The target, a SAM-dependent methyltransferase from the Bacillus cereus group (possibly one domain of it), has this sequence: MFEEGVRAAEICYEFLKQEGHMRCGVPDAFFRDEAYQNVVQIGGPGPKDHPAASHKIVHTYKTITKMFETAGFEVVLLEYCDENGQFYYNEWDANDGVIFRSKRYDSRNKGDKLGFPSLIVDAIKR
The binder, a 66-residue minibinder, started from this sequence: SDEYFFINISADENGEYSLLVYSKDEDIDLDKYEKKIKKRAEKLMKVFKIFFKAGVKEITVRVDLN

Folding the sequences together gives this model.
Amino acid sequence: MFEEGVRAAEICYEFLKQEGHMRCGVPDAFFRDEAYQNVVQIGGPGPKDHPAASHKIVHTYKTITKMFETAGFEVVLLEYCDENGQFYYNEWDANDGVIFRSKRYDSRNKGDKLGFPSLIVDAIKR
Amino acid sequence: SDEYFFINISADENGEYSLLVYSKDEDIDLDKYEKKIKKRAEKLMKVFKIFFKAGVKEITVRVDLN
């Protein structure tokens, strides 16, 4: 739920030093692949009686940005799909922290086609 | 000083959590900082369980040792 996400982000905001950041990876609701969306969406074909299945919330770059900004963070997009499903990424510096569910590190994204893209942001405390 | 480490927390599709503590290529003796690392990791794990319910699957946070 959005309000719980904001509260968690506020706790992390206080945890971080000034100019610190948290790198965050989530499934992307804008990725246009039916199998992908069925796995990551609330009520998808995954195990419905599994504890995680009933709590799946799938963000877009807009909703994750809103969640972190409401908690006081500045947000930088690292990997994301736009409203048309077009994927964008940058070569973010792994020395600032690795997100393993990413274009570069997730084995499902090896090869010529993205198998499991993620929405990845830095939430920055100024 | 520039000594720091990373805490990575993630969850699989079954809701099982994984936690990884690592430093970059420097020879940082993480055993020297065991109590600080455990305290920070426990706090981050508690908040991650809330994040997971809000749709977050993985976080990585830099923690300065000084």
């Amino acid at each position: 739920m959005f309000e719980e996400g904001v509260r968690a982000a506020e706790i992390c905001y206080e945890f971080l030093k000034q100019e610190g950041h948290m790198r965050c990876g989530v499934p992307d609701a804008f990725f246009r692949d039916e199998a992908y969306q069925n796995v990551v969406q609330i009520g998808g074909p995954g195990p419905k009686d599994h504890p995680a299945a009933s709590h799946k919330i799938v963000h877009t770059y807009k909703t994750i940005t809103k969640m972190f900004e409401t908690a006081g963070f500045e947000v930088v997009l690292l990997e994301y799909c736009d409203e048309n499903g077009q994927f964008y990424y940058n070569e973010w510096d792994a020395n600032d922290g690795v997100i393993f569910r990413s274009k570069r590190y997730d084995s499902r994204n090896k090869g010529d086609k993205l198998g499991f893209p993620s929405l990845i942001v830095d939430a920055i405390k100024r | 000083s520039d000594e720091y480490f990373f805490i990575n927390i993630s969850a699989d599709e079954n809701g099982e959590y994984s936690l990884l503590v690592y430093s970059k290529d420097e020879d940082i003796d993480l055993d020297k900082y065991e109590k600080k690392i455990k305290k920070r990791a426990e706090k981050l794990m508690k908040v991650f369980k809330i994040f997971f319910k809000a749709g977050v699957k993985e976080i990585t946070v830099r923690v300065d040792l000084n």

All structures and binding effects described here were computed, and none was measured.

The site on the target combined three surfaces. One was a greasy helix face with A8, I11, C12 and F15, and M67 and F68 nearby. The second was the strand from H21 to V26, whose exposed edge could pair with another strand. The third was the loop from G97 to R101, which offered backbone polar groups, the ring of F100 and the positive charge of R101. The binder laid its helix 1 (including R40 to A54) against the first surface. Its strand 3 (K57 to D64) paired with the target's strand at R23 and G25, while strands 1 and 2 reached the loop through N8, L20 and Y22. Each variant below was built on the running best, the strongest predicted design up to that point.

The first variant carried F51L. F51 sat on the binder's helix 1, where its ring touched target residues A8, A9, C12, M22, M67 and F68. Predicted binding was improved, and the mutation was carried forward. L51 kept only A8, C12 and M22, so the gain did not come from more contacts. A smaller, still greasy side chain may simply have been less crowded there.

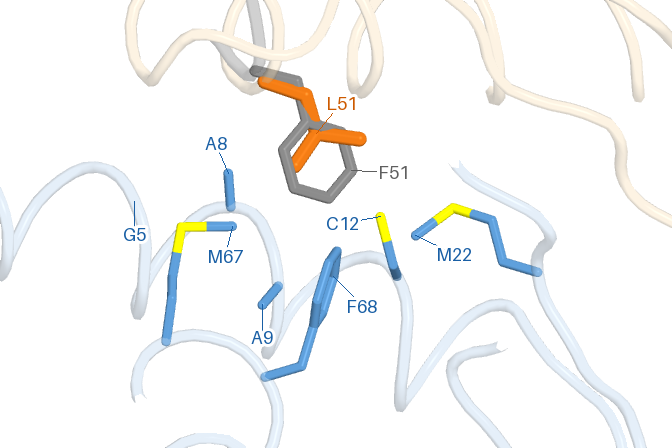
F51L on the binder (old side chain gray, new one orange), with target residues A8, C12, M22, M67 and F68 among those in blue. Only one of the repeated predictions is pictured each time, with dashes for its possible hydrogen bonds; the text goes by what most predictions agree on, which may be fewer bonds.

The next variant joined Y22F/V47E. Y22, on strand 2, used its side chain to hydrogen-bond to the backbone of the target's V98, and V47, on helix 1, packed against target I11 and C12. The modelled interface deteriorated, so the running best stayed as it was. F22 lay against V98 and F100 without the hydrogen bond, and E47 touched only F15. A charged side chain probably suited that greasy helix face poorly, though the lost hydroxyl may also have mattered.

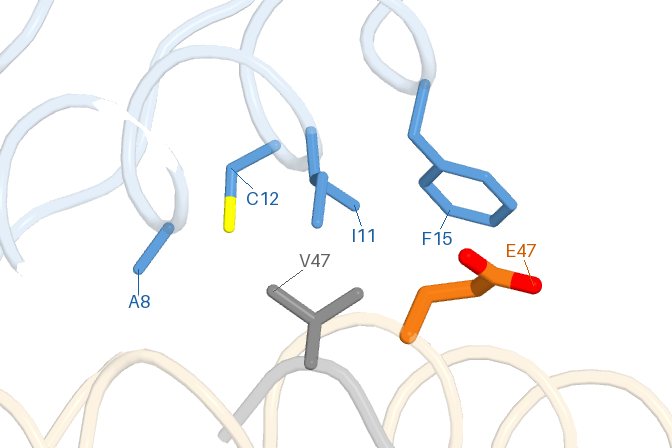
V47E on the binder's helix 1, near target residues A8, I11, C12 and F15.

Three mutations then came together, N8L/K57R/I59G. The side chain of N8 hydrogen-bonded to the backbone of target V98 and packed on F100. K57 paired backbone to backbone with target G25 and lay on P27, while I59 covered target M22 and C24. This variant was predicted to destabilize the complex severely, and it was dropped. L8 kept only F100, R57 kept both of its partners, and G59 made only glancing contacts. Losing the whole side chain at 59 is a likely contributor, but the trio was not separated.

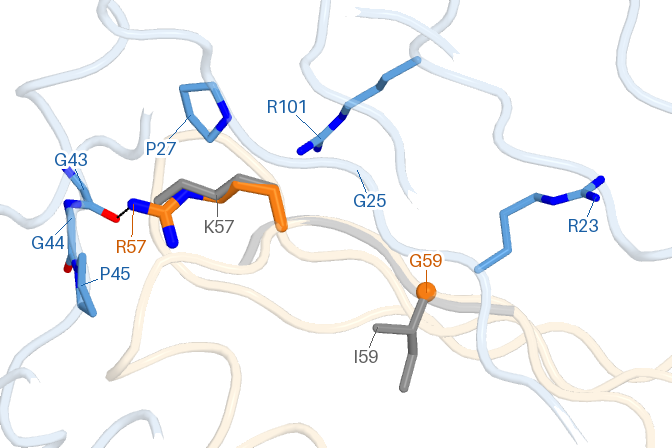
K57R and I59G on the binder's strand 3, near target residues R23, G25, P27 and R101.

I50L/K57R followed. I50 packed on target A8 from helix 1, and K57 held the G25 and P27 contacts just described. The pair was expected to enhance affinity, and both mutations joined the running best. L50 still packed on A8. R57 kept its earlier partners and added a backbone hydrogen bond to target R101, despite sitting close to the like charge of target K56. The extra hydrogen bond may have helped, but the two changes cannot be credited separately.

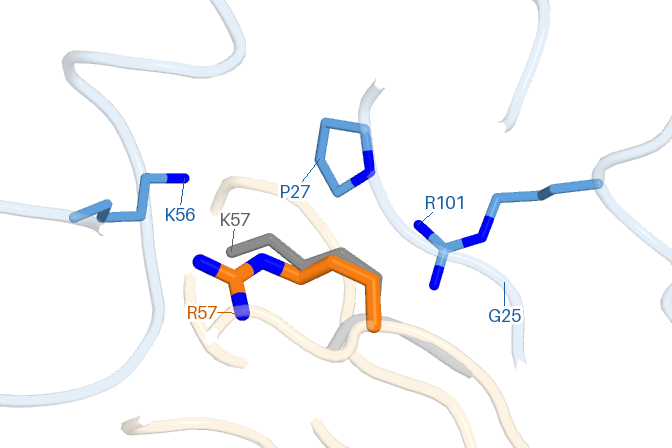
K57R on the binder's strand 3, near target residues G25, P27, K56 and R101.

K53P tested a position near the end of helix 1, where K53 only brushed target I57. Predicted binding was reduced, and the running best was kept. P53 made no steady contact. Elsewhere, the binder lost A11's backbone hydrogen bond to target R101, L50's packing on A8 and F52's packing on P45, although L51 gained neighbors. Proline fits poorly inside a helix, so a disturbed helix end is a plausible cause.

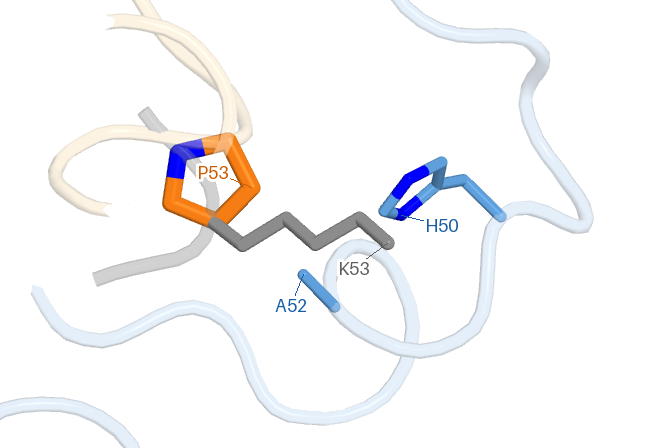
K53P near the end of the binder's helix 1, with target residues H50 and A52.

Y22E/R62H returned to strand 2 and also altered strand 3. Y22 still made its side-chain hydrogen bond to the backbone of target V98, and R62 lightly touched target H21. The pair was expected to reduce affinity and was not adopted. E22 only grazed F100, and H62 only grazed K17 and H21. Loss of the tyrosine's ring and hydrogen bond probably hurt, although the histidine's share is unknown.

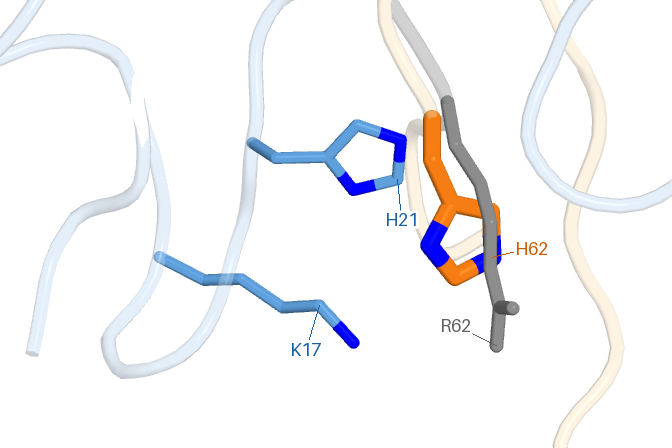
R62H on the binder's strand 3, near target residues K17 and H21.

L51A/E58A trimmed two side chains. L51 packed on target A8 and M22. E58, on strand 3, had a backbone pairing with G25, packing on I99 and F100, side-chain hydrogen bonds to the backbone of F100 and R101, and a salt bridge with R101. The modelled interface deteriorated, and the running best was retained. A51 barely reached A8 and C12, while A58 kept only the backbone pairing. Alanine is too small to fill the greasy spot and has no charge to offer R101, so either change could have contributed.

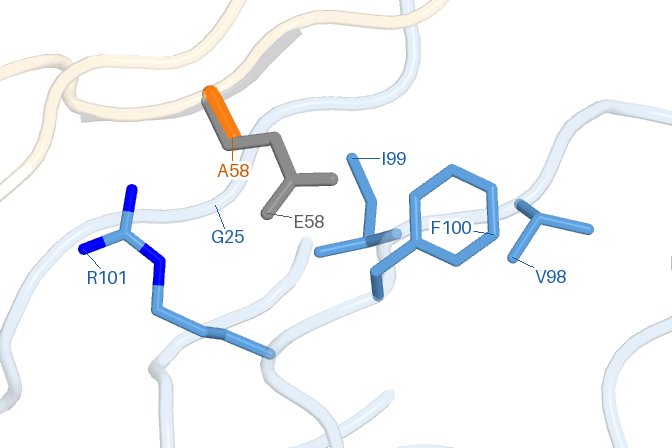
E58A on the binder's strand 3, near target residues G25, V98, I99, F100 and R101.

V47I/K53P/T60V combined three positions. V47 packed on target C12, and K53 brushed I57. T60 paired through its backbone with target R23, packed on G97 and hydrogen-bonded through its side chain to the backbone of V98. Predicted binding was essentially unchanged, so nothing was carried forward. I47 reached I11, C12 and F15, P53 touched nothing steadily, and V60 lost the V98 hydrogen bond while packing on R23, G97 and I99. The fuller isoleucine may have offset a cost elsewhere, though the trio cannot show this.

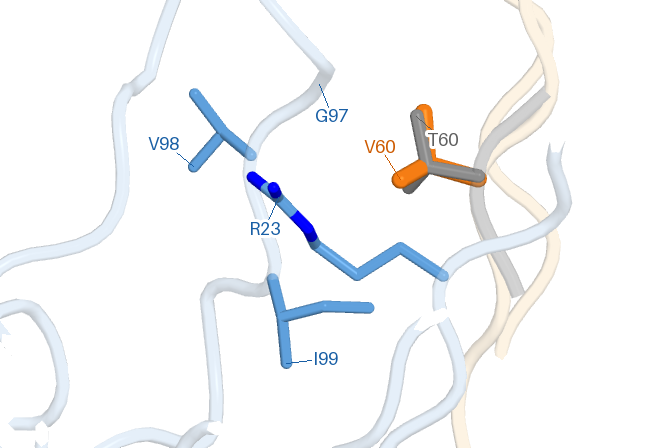
T60V, from the variant V47I/K53P/T60V, near target residues R23, G97, V98 and I99.

G15I/F52V lay toward the edge of the site. G15, on strand 2, skimmed target P45 and G46, and F52, on helix 1, packed on P45. Predicted affinity held level, and the running best did not change. Neither I15 nor V52 had a steady target contact, which suggests that the P45 contact contributed little.

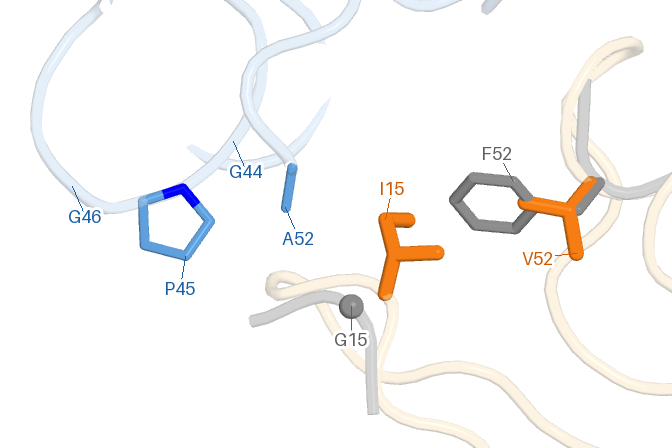
G15I and F52V on the binder, near target residues G44, P45, G46 and A52.

E13H/G15L/F52Q explored the same edge. E13, in a loop, lightly touched target V39, G43, G44 and F116; G15 and F52 had the P45 contacts already described. The model saw no meaningful difference, and the running best stood. H13 only skimmed G43, L15 packed on P45, and Q52 lost its steady contact. L15 may have made up for the missing phenylalanine, or this edge may matter little.

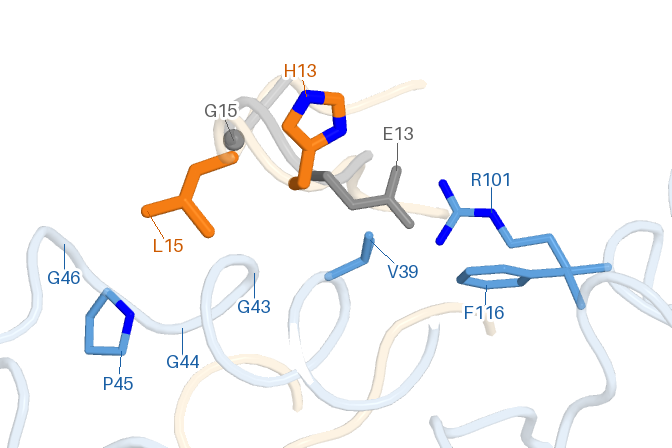
E13H and G15L on the binder, near target residues V39, G43, G44, P45 and F116.

E58V/I59T changed neighbors on strand 3. E58 had its G25 pairing, its hydrogen bonds to the backbone of F100 and R101, and its R101 salt bridge; I59 packed on target M22 and C24. The complex was predicted to be strongly destabilized, and the variant was set aside. V58 kept the G25 pairing and I99 but lost the polar links, and T59 kept M22 but not C24. Removing the negative charge beside R101 and shrinking the greasy side chain both plausibly hurt, in unknown proportion.

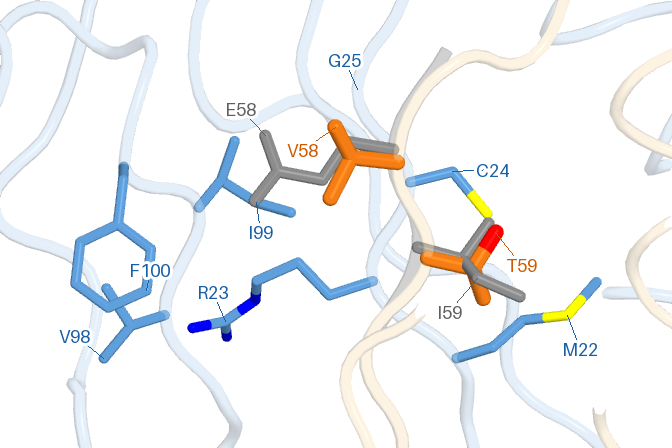
E58V and I59T on the binder's strand 3, near target residues M22, G25, I99 and F100.

D12A/N14V/R40Q touched three positions. D12 lightly contacted target P45 and R101, N14 brushed G44 and P45, and R40 packed on F15 from helix 1. Predicted binding was about level, leaving the running best in place. A12 and V14 still made only slight contacts, and Q40 just skimmed F15. Neither D12 nor R40 had made a salt bridge to the target, which may explain why losing their charges cost so little.

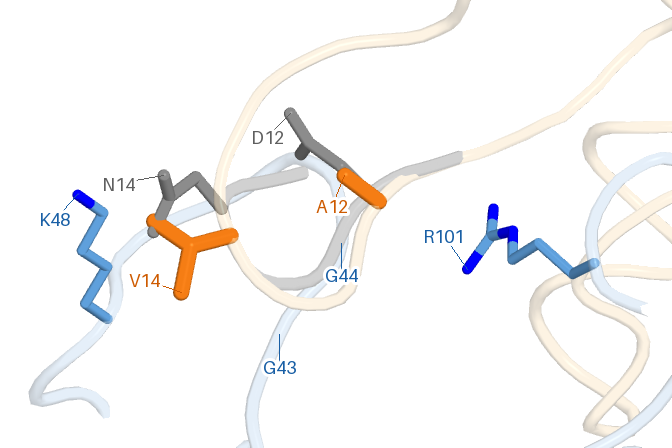
D12A and N14V on the binder, near target residues G43, G44, K48 and R101.

T60V was then tried alone. T60 still had its backbone pairing with target R23, its contact with G97 and its side-chain hydrogen bond to the backbone of V98. The modelled interface neither improved nor deteriorated, and threonine remained. V60 kept the pairing and packed on R23, G97 and I99. That added greasy contact may have balanced the lost hydrogen bond.

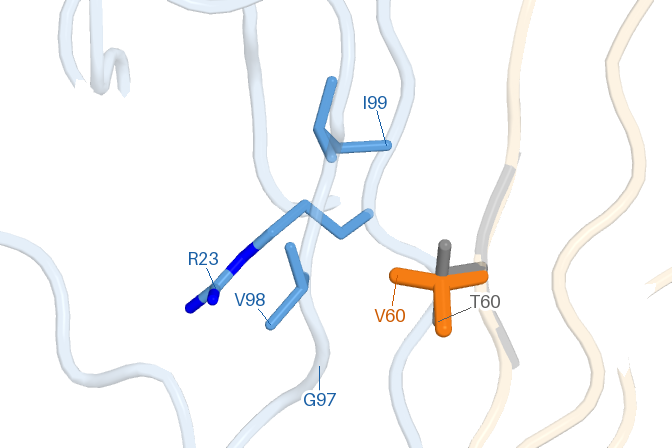
T60V as a single mutation on the binder's strand 3, near target residues R23, G97, V98 and I99.

A11K/F52M/G55V came next. A11, on strand 1, made a backbone hydrogen bond to target R101, F52 packed on P45, and G55, in the loop after helix 1, lay close to V26, P27, I57 and H59. The combination was predicted to destabilize the complex, so it was not kept. K11 preserved its hydrogen bond, M52 lost its steady contact, and V55 packed on P27. Lysine brought positive charge near R101, and valine added bulk in a tight loop; either might explain the loss, but the contacts do not decide between them.

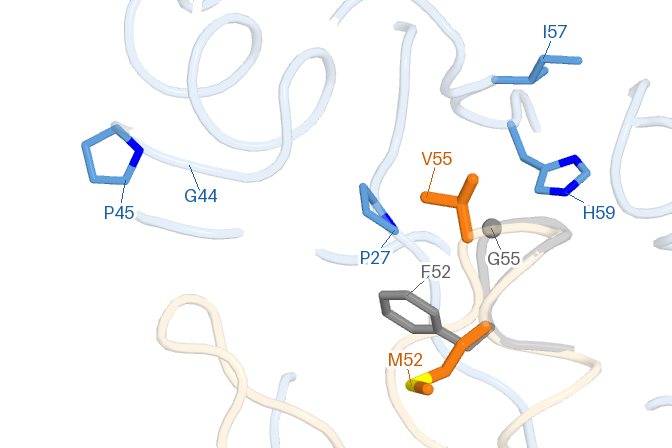
F52M and G55V on the binder, near target residues P27, P45, I57 and H59.

A11V isolated another change at that strand 1 position, where A11 still made its backbone hydrogen bond to target R101. Predicted binding was unchanged, and alanine stayed. V11 barely touched R101 and no longer made the hydrogen bond, so that link appears to have carried little weight by itself.

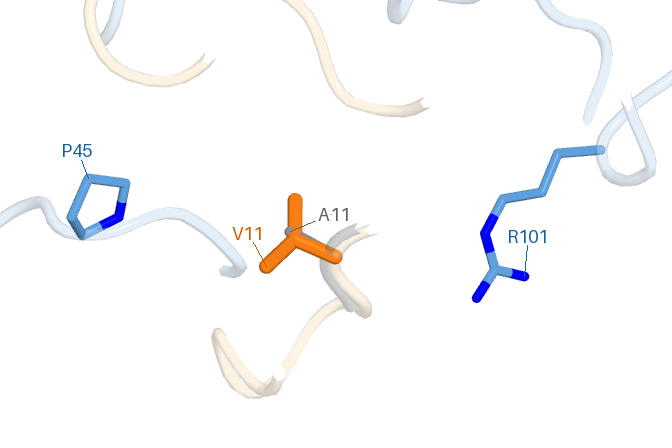
A11V on the binder's strand 1, near target residues P45 and R101.

F52L did the same for the helix position whose phenylalanine packed on target P45. It was predicted to be neutral, and the running best remained the reference. L52 still packed on P45, while I59 lost its contact with C24. Leucine is also greasy, which may be all this spot requires.

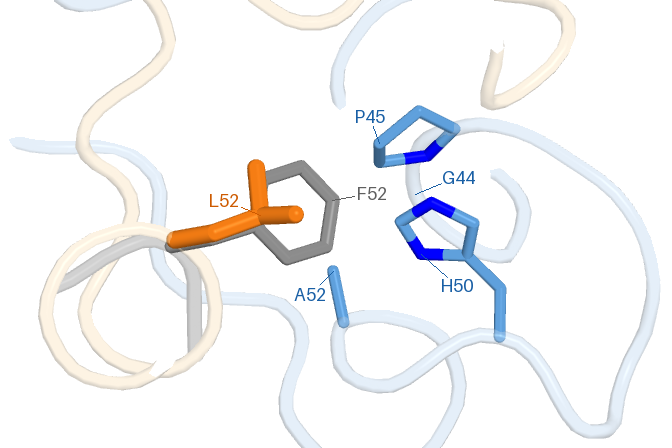
F52L on the binder's helix 1, near target residues G44, P45, H50 and A52.

V47I/R62P/V63F combined one helix position with two on strand 3. V47 packed on target C12, R62 brushed H21, and V63 had no steady contact. This variant was predicted to stabilize the complex, and all three mutations entered the running best. I47 packed on I11, C12 and F15, P62 on H21, and F63 on F15, while R40 let go of F15 and V61 of L16. Better greasy coverage around F15 is a reasonable explanation, but the three contributions were not separated.

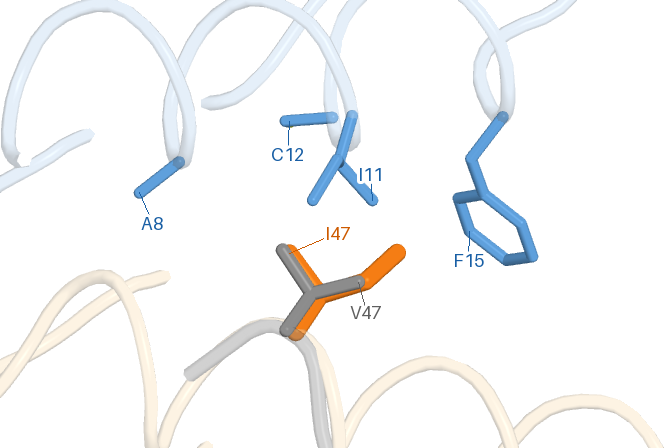
V47I on the binder's helix 1, near target residues A8, I11, C12 and F15.

E58D shortened the acidic side chain that bridged to target R101 and hydrogen-bonded to the backbone of F100 and R101. Predicted affinity was unchanged, and glutamate was retained. D58 kept the G25 pairing and the salt bridge but lost the side-chain hydrogen bonds and the F100 contact. The preserved negative charge may account for the tolerance.

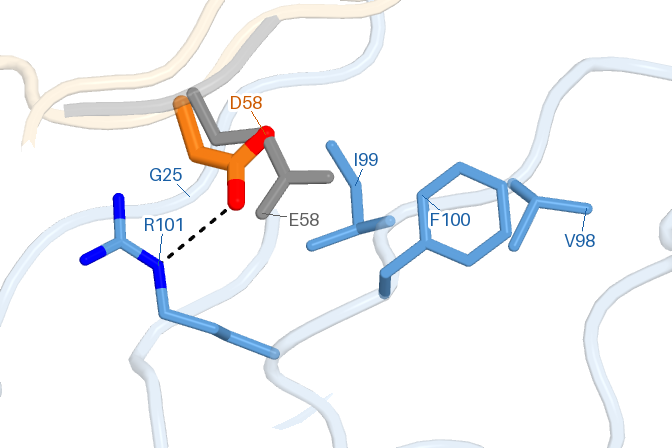
E58D on the binder's strand 3, near target residues G25, V98, I99, F100 and R101.

N8L/L44F paired a strand 1 mutation with one on helix 1. N8 packed on target F100, and L44 packed on F15. Predicted binding was reduced, and the running best was left intact. L8 stayed on F100 and F44 touched both F15 and L16, but A11 lost its hydrogen bond to R101, F6 its contact with N95 and I59 its contact with C24. The larger ring at 44 may have shifted the fit, though N8L could also have contributed.

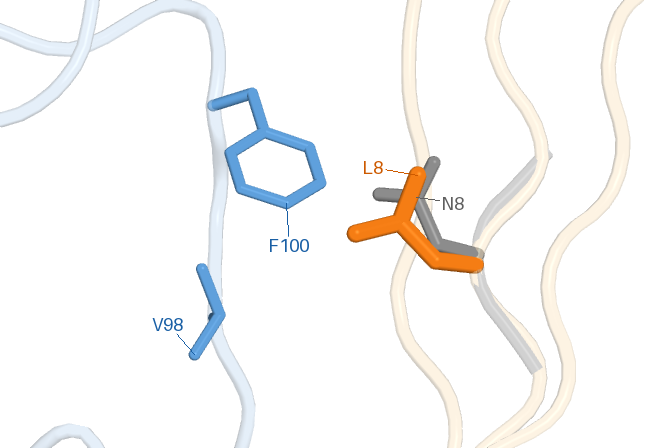
N8L on the binder's strand 1, near target residues V98 and F100.

The overall best was therefore the design carrying V47I/I50L/F51L/K57R/R62P/V63F, with predicted binding much improved over the start: SDEYFFINISADENGEYSLLVYSKDEDIDLDKYEKKIKKRAEKLMKIFKLLFKAGVREITVPFDLN

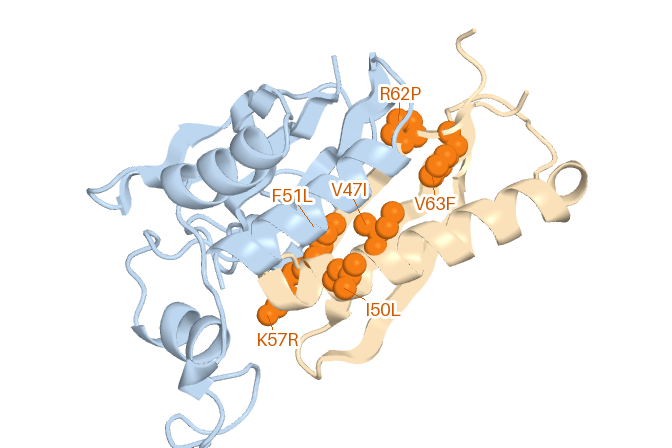
The complete final complex, with the target pale blue, the binder pale orange and the side chains that differ from the start shown as orange spheres.

What this target wants, according to the predictions, is a greasy helix beside a well-paired strand. On the helix, positions 44, 47, 50 and 51 face A8, I11, C12, F15 and M22, and they favor mid-sized aliphatic side chains. Leucine at 51 has the clearest support, since F51L was tested alone; the evidence against alanine at 51, glutamate at 47 and phenylalanine at 44 came from combined mutations.

On strand 3, position 59 favors isoleucine over M22 and C24, because both variants that cut it down fared far worse, each with other changes present. Position 58 favors an acid facing R101: aspartate was tolerated, while alanine and valine appeared only in losing pairs. Arginine at 57, proline at 62 and phenylalanine at 63 belong to improved combinations, so their separate values remain open.

Toward the loop, tyrosine at 22 and asparagine at 8 are the safer choices, as their replacements appeared only in weakened combinations. Positions 11, 52 and 60 have more freedom, each having accepted a greasy single replacement without a predicted change. Proline at 53 is best avoided: it weakened predicted binding alone, although one combination containing it broke even. Lysine at 11 and valine at 55 also deserve caution, since they shared a losing variant that never separated them.